# Mutational analysis of a minibinder against a Mur ligase domain-containing protein

Target, from a Mur ligase domain-containing protein of Desulfosarcina: MYLKKYHIHFVGIGGIGMSGIAELLLNLGYRVSGSDVKASDITVNLARLGGIIHIGHRAEQIVDADVVVVSSAIDRQNPEVSAARQAAIPVIPRAEM

Starting minibinder, 63 residues: SKEPVGSFLIGQLDLVSRLQRAGASVATIKEALAEASRRFTRNFSPRDRRDAFAHYELIVNNL

Predicted structure:
């Protein structure tokens, strides 16, 4: 019950380290969403597993997230990061793979 | 306010991902998760420790 409400949003979800964690979360029944600048075999697979995948970075994509995980390559001016901070949603930097 | 439970969850799954890629056994992964759980939650509030433990148990029970 508690875990089914827990929603993780990834900025840069198609990266190898990010997508690995996202896949584990999906297999455990967590809600997962994420964004990337382009579609890939990785993002297609995550969508098949039930992930909500967005191409491009837009502020409204972080709606209802409990936590936002950000790839180290993402600029701090990213609209999802800005929106998360404004909504007091925790933003967690992901260490490089 | 900063909530440490999200960081804990992501750290636990990062550890699982790295150890699975390295070919570690399920038993080894469970031991690593248990040790990390004790270390990371030592200073958590009772509420945060309860929430972190729920995530930890879900992960361990589904390896």

The site is largely hydrophobic. Binder helix 1 lies against target Ile21, Leu24, Leu25 and Val69 and forms a salt bridge with target Arg94, while helix 3 covers target Leu3, Leu28 and Tyr30. All structures and binding outcomes are computed rather than measured. Each trial modifies the current lead, initially the starting design.

## 1. Asp14Trp, Asp51Ser and His55Met

Binder Asp14 touches target Ile21 and pairs with Arg94. Binder His55 contacts target Leu3 and Tyr6 and hydrogen-bonds to Tyr30; binder Asp51 has no stable contact. Under these mutations, predicted affinity drops sharply. No reliable pose emerges, so the cause cannot be assigned.

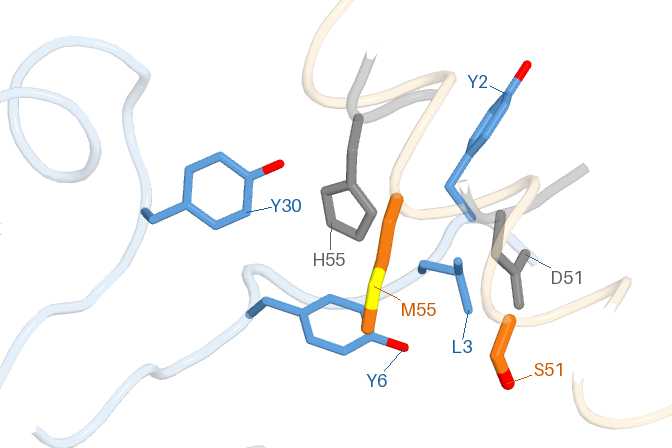
His55Met and Asp51Ser with target Leu3, Tyr6 and Tyr30, showing old side chains in gray, new ones in orange and target residues in blue. Dashes in these pictures mark polar contacts in a single prediction; the text goes by what most predictions agree on, which may be fewer bonds.

## 2. Ser17Asn, Arg21Met and Asp51Gly

Of these binder residues, only Ser17 reaches the target, grazing its Leu24. The variant roughly ties the current lead on predicted affinity and is not kept. Asn17 meets target Gly20 without evident benefit.

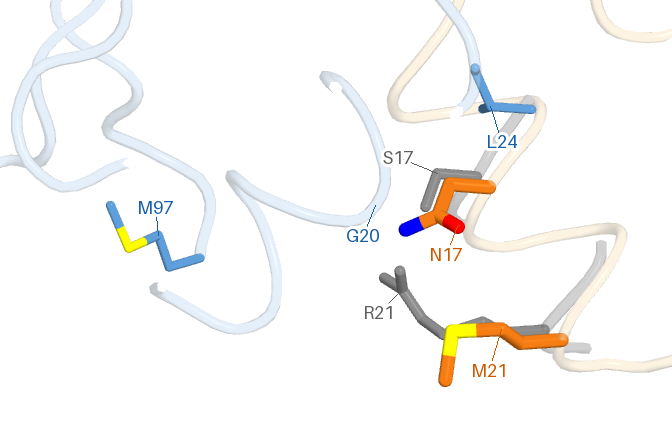
Ser17Asn and Arg21Met with target Gly20, Leu24 and Met97.

## 3. Leu13Gln

Binder Leu13 nestles among target Ile21, Leu24 and Leu25. The change hurts predicted binding. Glutamine retains only target Leu25, and its polar amide probably suits this hydrophobic patch poorly.

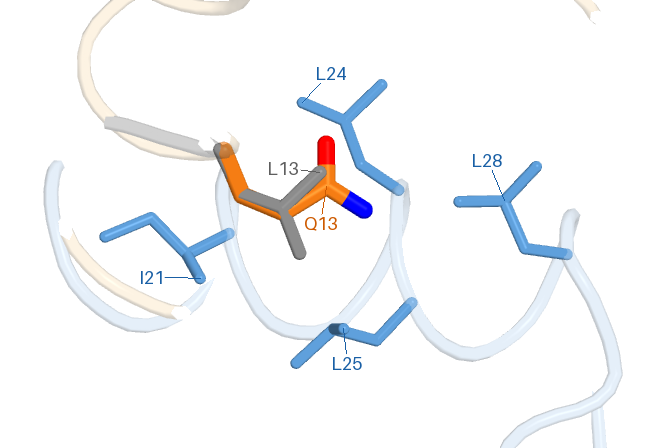
Leu13Gln with target Ile21, Leu24 and Leu25.

## 4. Leu13Tyr

Tyrosine replaces the same binder leucine. Modelled binding strength is far lower than for the current lead. The ring reaches target Leu28 and Tyr30 but leaves Ile21, and binder Leu58 loses target Leu28, suggesting crowding.

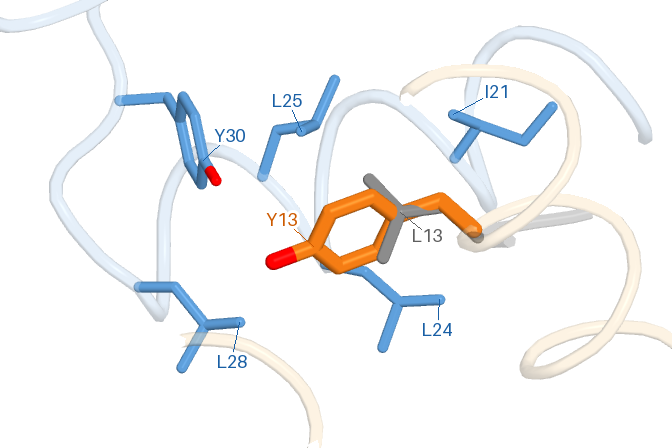
Leu13Tyr with target Ile21, Leu24, Leu25, Leu28 and Tyr30.

## 5. Leu13Arg, Asp14Gly and Arg21Tyr

In the binder, Leu13 occupies the hydrophobic patch, Asp14 supplies the salt bridge, and Arg21 has no stable partner. Predicted affinity falls steeply, and the pose becomes uncertain. Burying a charge and removing the salt bridge are both plausible causes.

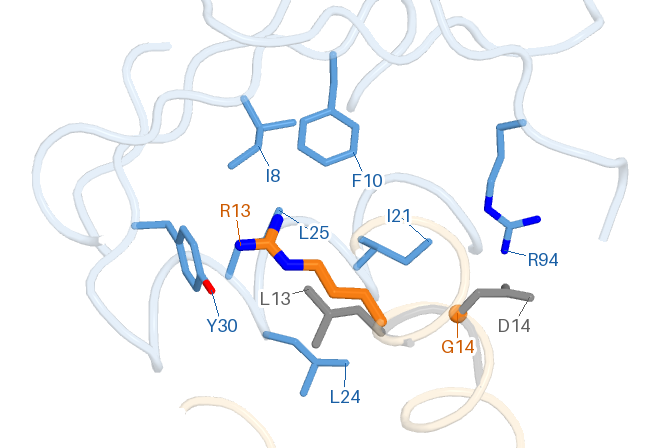
Leu13Arg and Asp14Gly, superimposed on the earlier pose, with target Ile21, Leu24, Leu25 and Arg94.

## 6. Leu9Tyr

Binder Leu9 contacts target Tyr6, Ile8, Leu25 and Tyr30. The variant loses heavily on predicted affinity. Tyr9 hydrogen-bonds to target Tyr30, but the binder shifts and its His55 separates from target Tyr6 and Tyr30. The larger ring apparently does not fit the original arrangement.

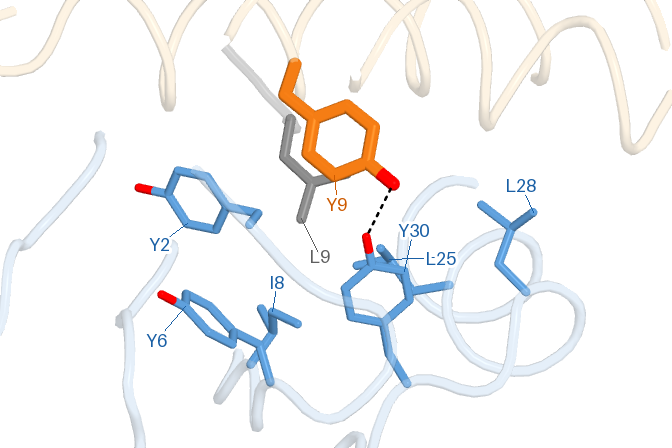
Leu9Tyr with target Tyr6, Ile8, Leu25 and Tyr30.

## 7. Val16Trp

Binder Val16 only brushes target Leu24. The change is neutral for predicted binding and is not kept. Trp16 lies against target Leu24 and Leu28, and binder Arg18 reaches target Met97, so extra contact alone seems insufficient.

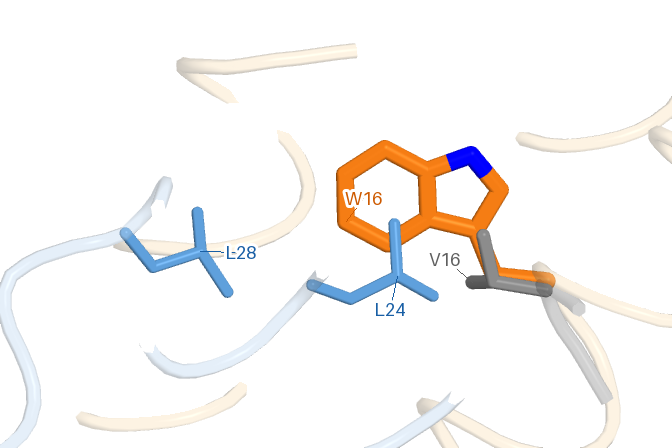
Val16Trp with target Leu24 and Leu28.

## 8. Glu3Ala, Phe44Met and Leu58Asp

Binder Glu3 touches target Pro90, and binder Leu58 touches target Leu3, Leu28 and Tyr30. Phe44, in a binder loop, has no stable contact. Modelled binding strength is higher, and this variant becomes the current lead.

Ala3 retains target Pro90 and Met44 stays off the interface. Asp58 keeps target Leu3 and forms a salt bridge with Lys5, a plausible source of the gain, although this trial does not isolate it.

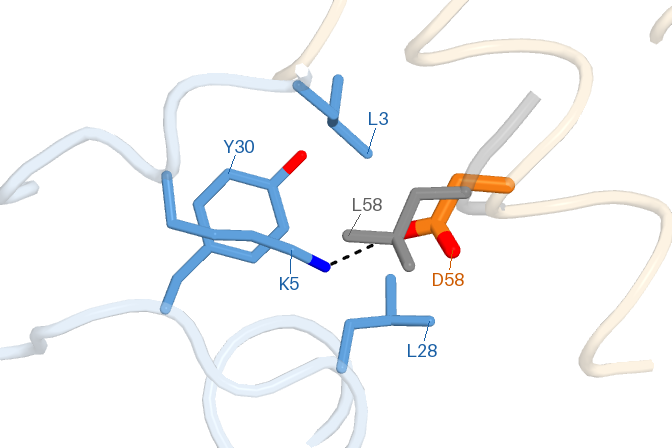
Leu58Asp with target Leu3, Lys5, Leu28 and Tyr30.

## 9. Asp14Tyr, Arg18His and Arg21Thr

Binder Asp14 touches target Ile21 and Met97 and pairs with Arg94. Binder Arg21 now touches target Ile16, while binder Arg18 has no stable partner. Predicted affinity goes down sharply. Tyr14 contacts target Ile21 and Ala95, and neither of the other new residues engages. Losing the salt bridge probably contributes.

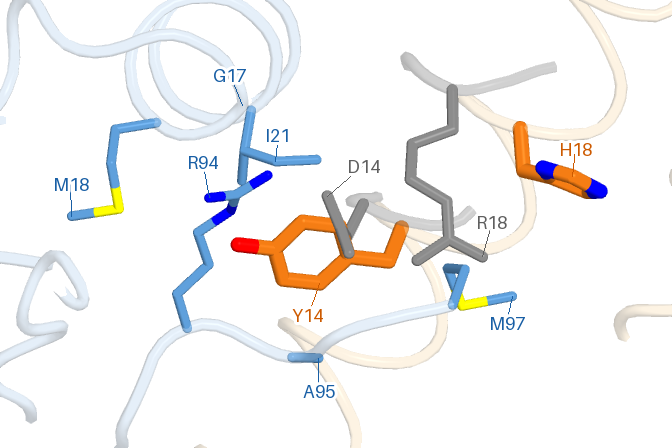
Asp14Tyr and Arg18His with target Ile21, Arg94, Ala95 and Met97.

## 10. Asp58Ala

Binder Asp58 touches target Leu3 and pairs with Lys5. Against the current lead, the variant loses on predicted affinity. Alanine gives up both contacts and only skims target Leu28 and Tyr30, supporting a role for the aspartate in the gain of trial 8.

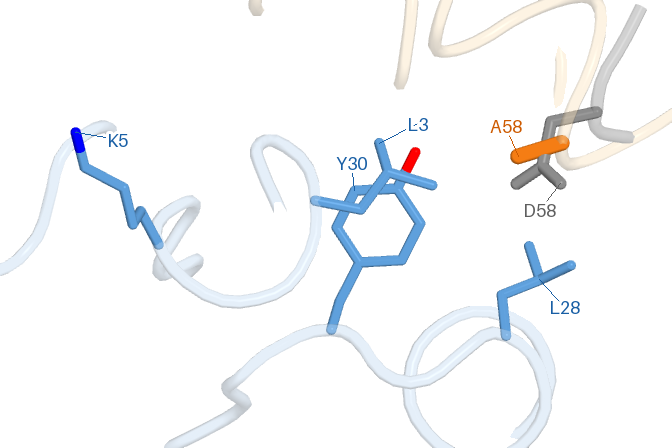
Asp58Ala with target Leu3, Lys5, Leu28 and Tyr30.

## 11. Arg21Gln

Binder Arg21 rests on target Ile16, near the like-charged target Arg94. The change is neutral for computed binding and is not kept. Glutamine makes no lasting contact; lost packing and relieved repulsion may cancel, or both may be minor.

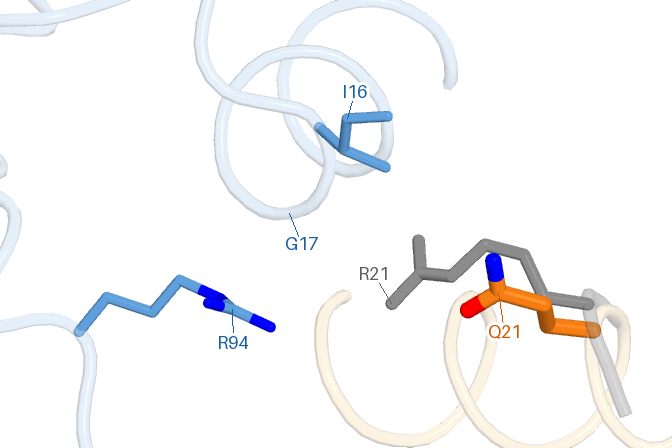
Arg21Gln with target Ile16 and Arg94.

## 12. His55Trp

Binder His55 contacts target Leu3 and hydrogen-bonds to Tyr30. Modelled binding strength is far lower than for the current lead. Tryptophan touches target Leu3, Tyr6 and Tyr30 without the hydrogen bond. Binder Leu9 loses target Tyr30 and binder Asp58 loses target Leu3, suggesting that the bulky indole displaces its neighbours.

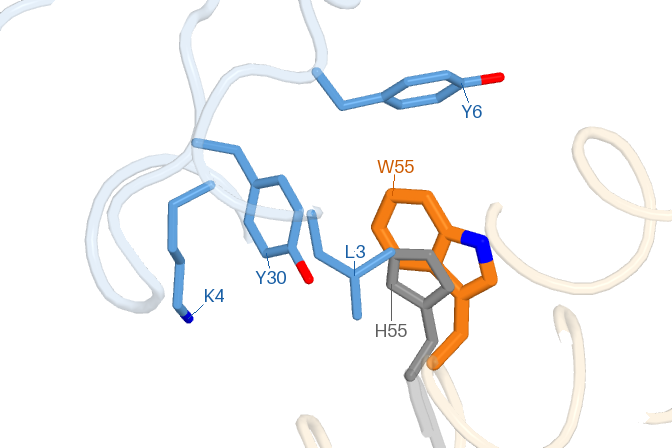
His55Trp with target Leu3, Tyr6 and Tyr30.

## 13. Pro4Ile, Arg21Gly and His55Phe

In the binder, Pro4 has no stable contact, Arg21 meets target Ile16, and His55 meets target Leu3 and Tyr30. Predicted affinity holds steady, and the current lead stays. Ile4 and Gly21 do not engage, while Phe55 contacts target Leu3, Tyr6 and Tyr30. Binder Asp58 switches from target Lys5 to Lys4 and takes over hydrogen bonding to Tyr30, possibly compensating for the histidine.

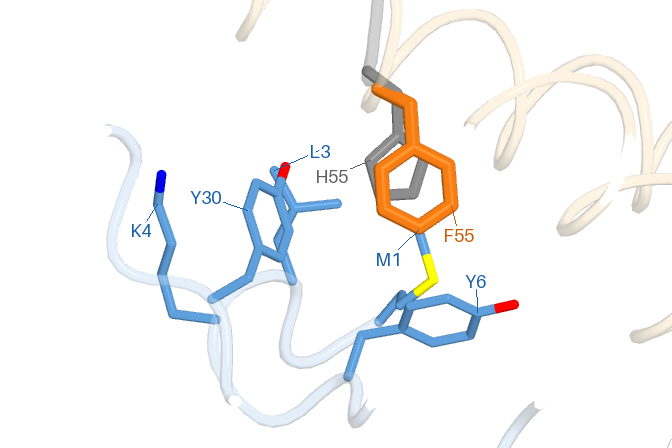
His55Phe with target Leu3, Lys4, Tyr6 and Tyr30.

## 14. Lys2Arg, Ser17Leu and Asp58Asn

Binder Lys2 touches target Tyr6 and pairs with Asp66; binder Ser17 meets target Gly20; binder Asp58 pairs with target Lys5. The variant ties on predicted affinity and is not kept.

Both salt bridges disappear, but Asn58 hydrogen-bonds to target Tyr30 and the Leu28 backbone, and binder Leu17 covers target Gly20, Ile21 and Leu24. These gains may offset the losses.

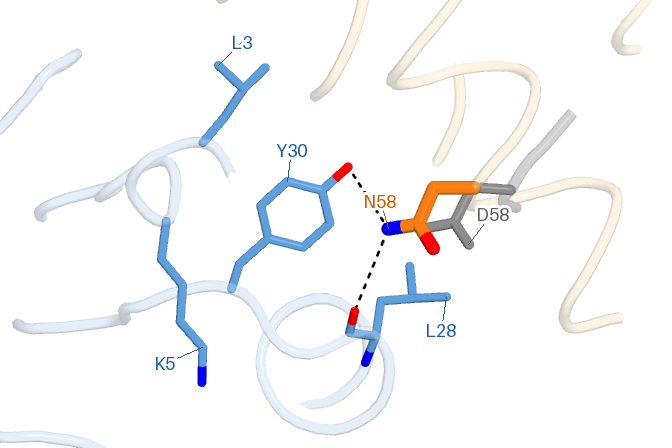
Asp58Asn with target Lys5, Leu28 and Tyr30.

## 15. Asn62Val

Binder Asn62 lies against target Leu28. The change badly hurts predicted binding. Valine keeps that contact, and although binder Asp58 loses target Leu3, the contacts do not explain so large an effect.

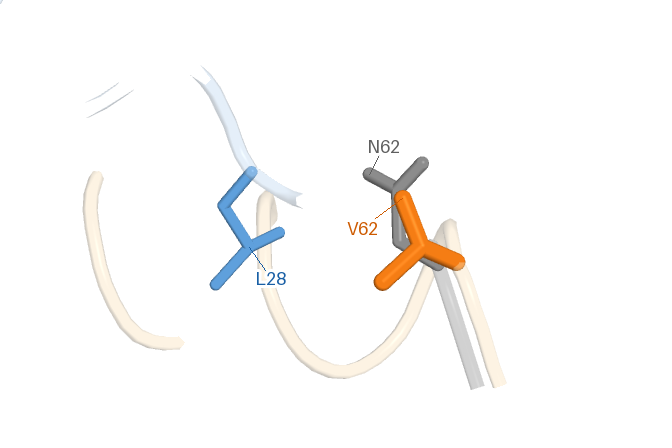
Asn62Val with target Leu28.

## 16. Gly6Phe

Binder Gly6 makes only glancing contact with target Tyr6, Val67 and Ile92. Modelled binding strength is higher, and the variant becomes the current lead. The ring settles against target Tyr6, Asp66, Val67 and Pro90, and binder Ile10 gains target Ile92. Filling space left by glycine apparently outweighs losses nearby, including the salt bridge from binder Lys2 to target Asp66.

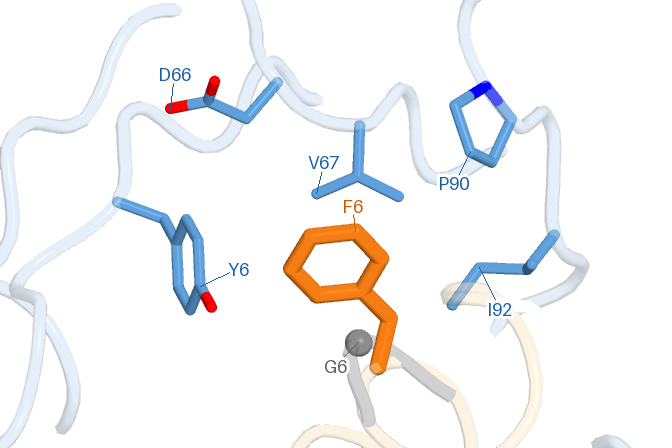
Gly6Phe with target Tyr6, Asp66, Val67, Pro90 and Ile92.

## 17. His55Phe

Binder His55, which touches target Leu3 and hydrogen-bonds to Tyr30, now changes to phenylalanine alone. Predicted affinity holds steady, and histidine stays. Phe55 contacts target Leu3, Tyr6 and Tyr30, suggesting that packing by a single ring can replace the hydrogen bond.

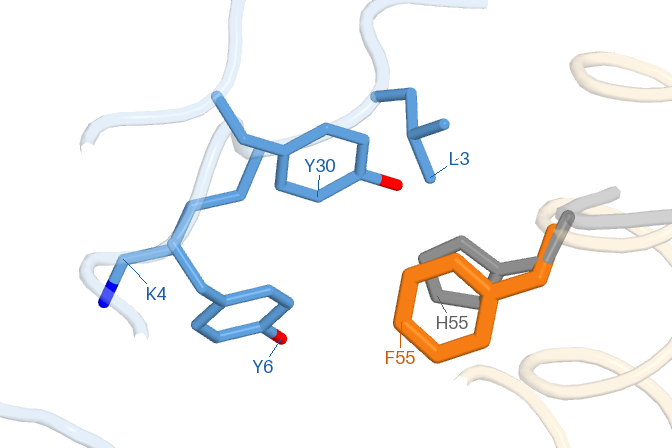
His55Phe with target Leu3, Tyr6 and Tyr30.

## 18. Asp14Glu

Binder Asp14 touches target Ile21 and pairs with Arg94. The variant ties on predicted affinity and is not kept. Glutamate preserves both interactions, so charge probably matters more here than exact length.

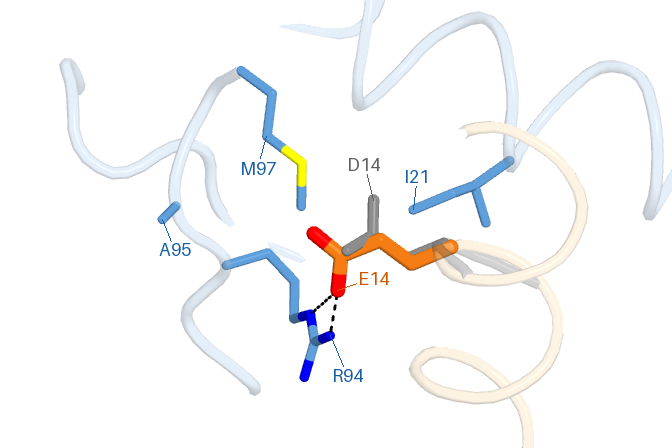
Asp14Glu with target Ile21 and Arg94.

## 19. Phe6Leu, Ala54Thr and Ile59Met

Binder Phe6 contacts target Tyr6, Asp66, Val67 and Pro90, while binder Ala54 and Ile59 graze target Leu3 and Leu28, respectively. The changes hurt predicted binding. Thr54 sits more firmly on target Leu3 and binder Met59 remains marginal, but binder Leu6 keeps only target Tyr6 and Val67. That reduced coverage is a likely cause, though it is not isolated.

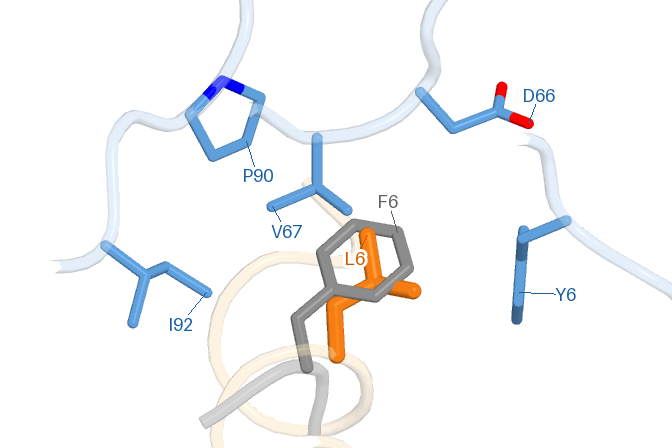
Phe6Leu with target Tyr6, Asp66, Val67 and Pro90.

## Final design and target preferences

The best design comes from trial 16 and carries Glu3Ala, Gly6Phe, Phe44Met and Leu58Asp. Its interface is modelled with confidence, and its predicted binding is far better than that of the starting design.

Final sequence: SKAPVFSFLIGQLDLVSRLQRAGASVATIKEALAEASRRFTRNMSPRDRRDAFAHYEDIVNNL

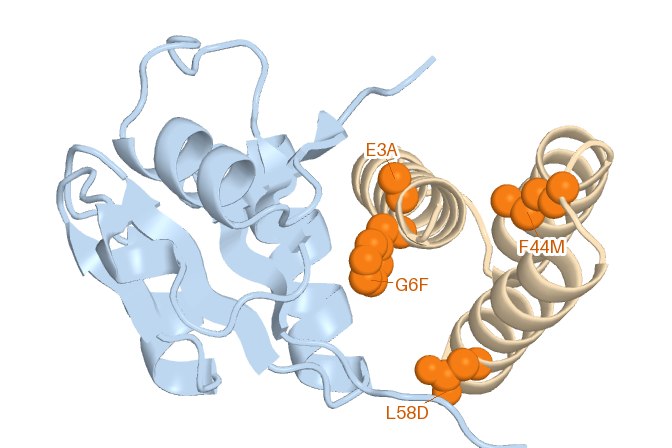
The final complex, with the target in pale blue, the binder in pale orange and side chains that differ from the start as orange spheres.

The predictions favor a closely fitted hydrophobic face on binder helix 1: phenylalanine at position 6 against target Tyr6, Val67 and Pro90, leucine at 9 against target Tyr30, and leucine at 13 among target Ile21, Leu24 and Leu25. Binder Ile10 completes this face but is untested. Acidic side chains are favored on either side, with aspartate or glutamate at 14 for target Arg94 and aspartate at 58 for target Lys5, although asparagine at 58 is tolerated alongside other mutations. Helix 3 also does best with histidine or phenylalanine at 55 and asparagine at 62.

The predictions disfavor tyrosine at binder position 9 or 13, glutamine at 13, tryptophan at 55, alanine at 58 and valine at 62. Every variant lacking the acid at 14 fares much worse, though each also carries other mutations. Position 21 is permissive, and the larger side chains tried at 16 and 17 add contacts without a predicted gain in affinity.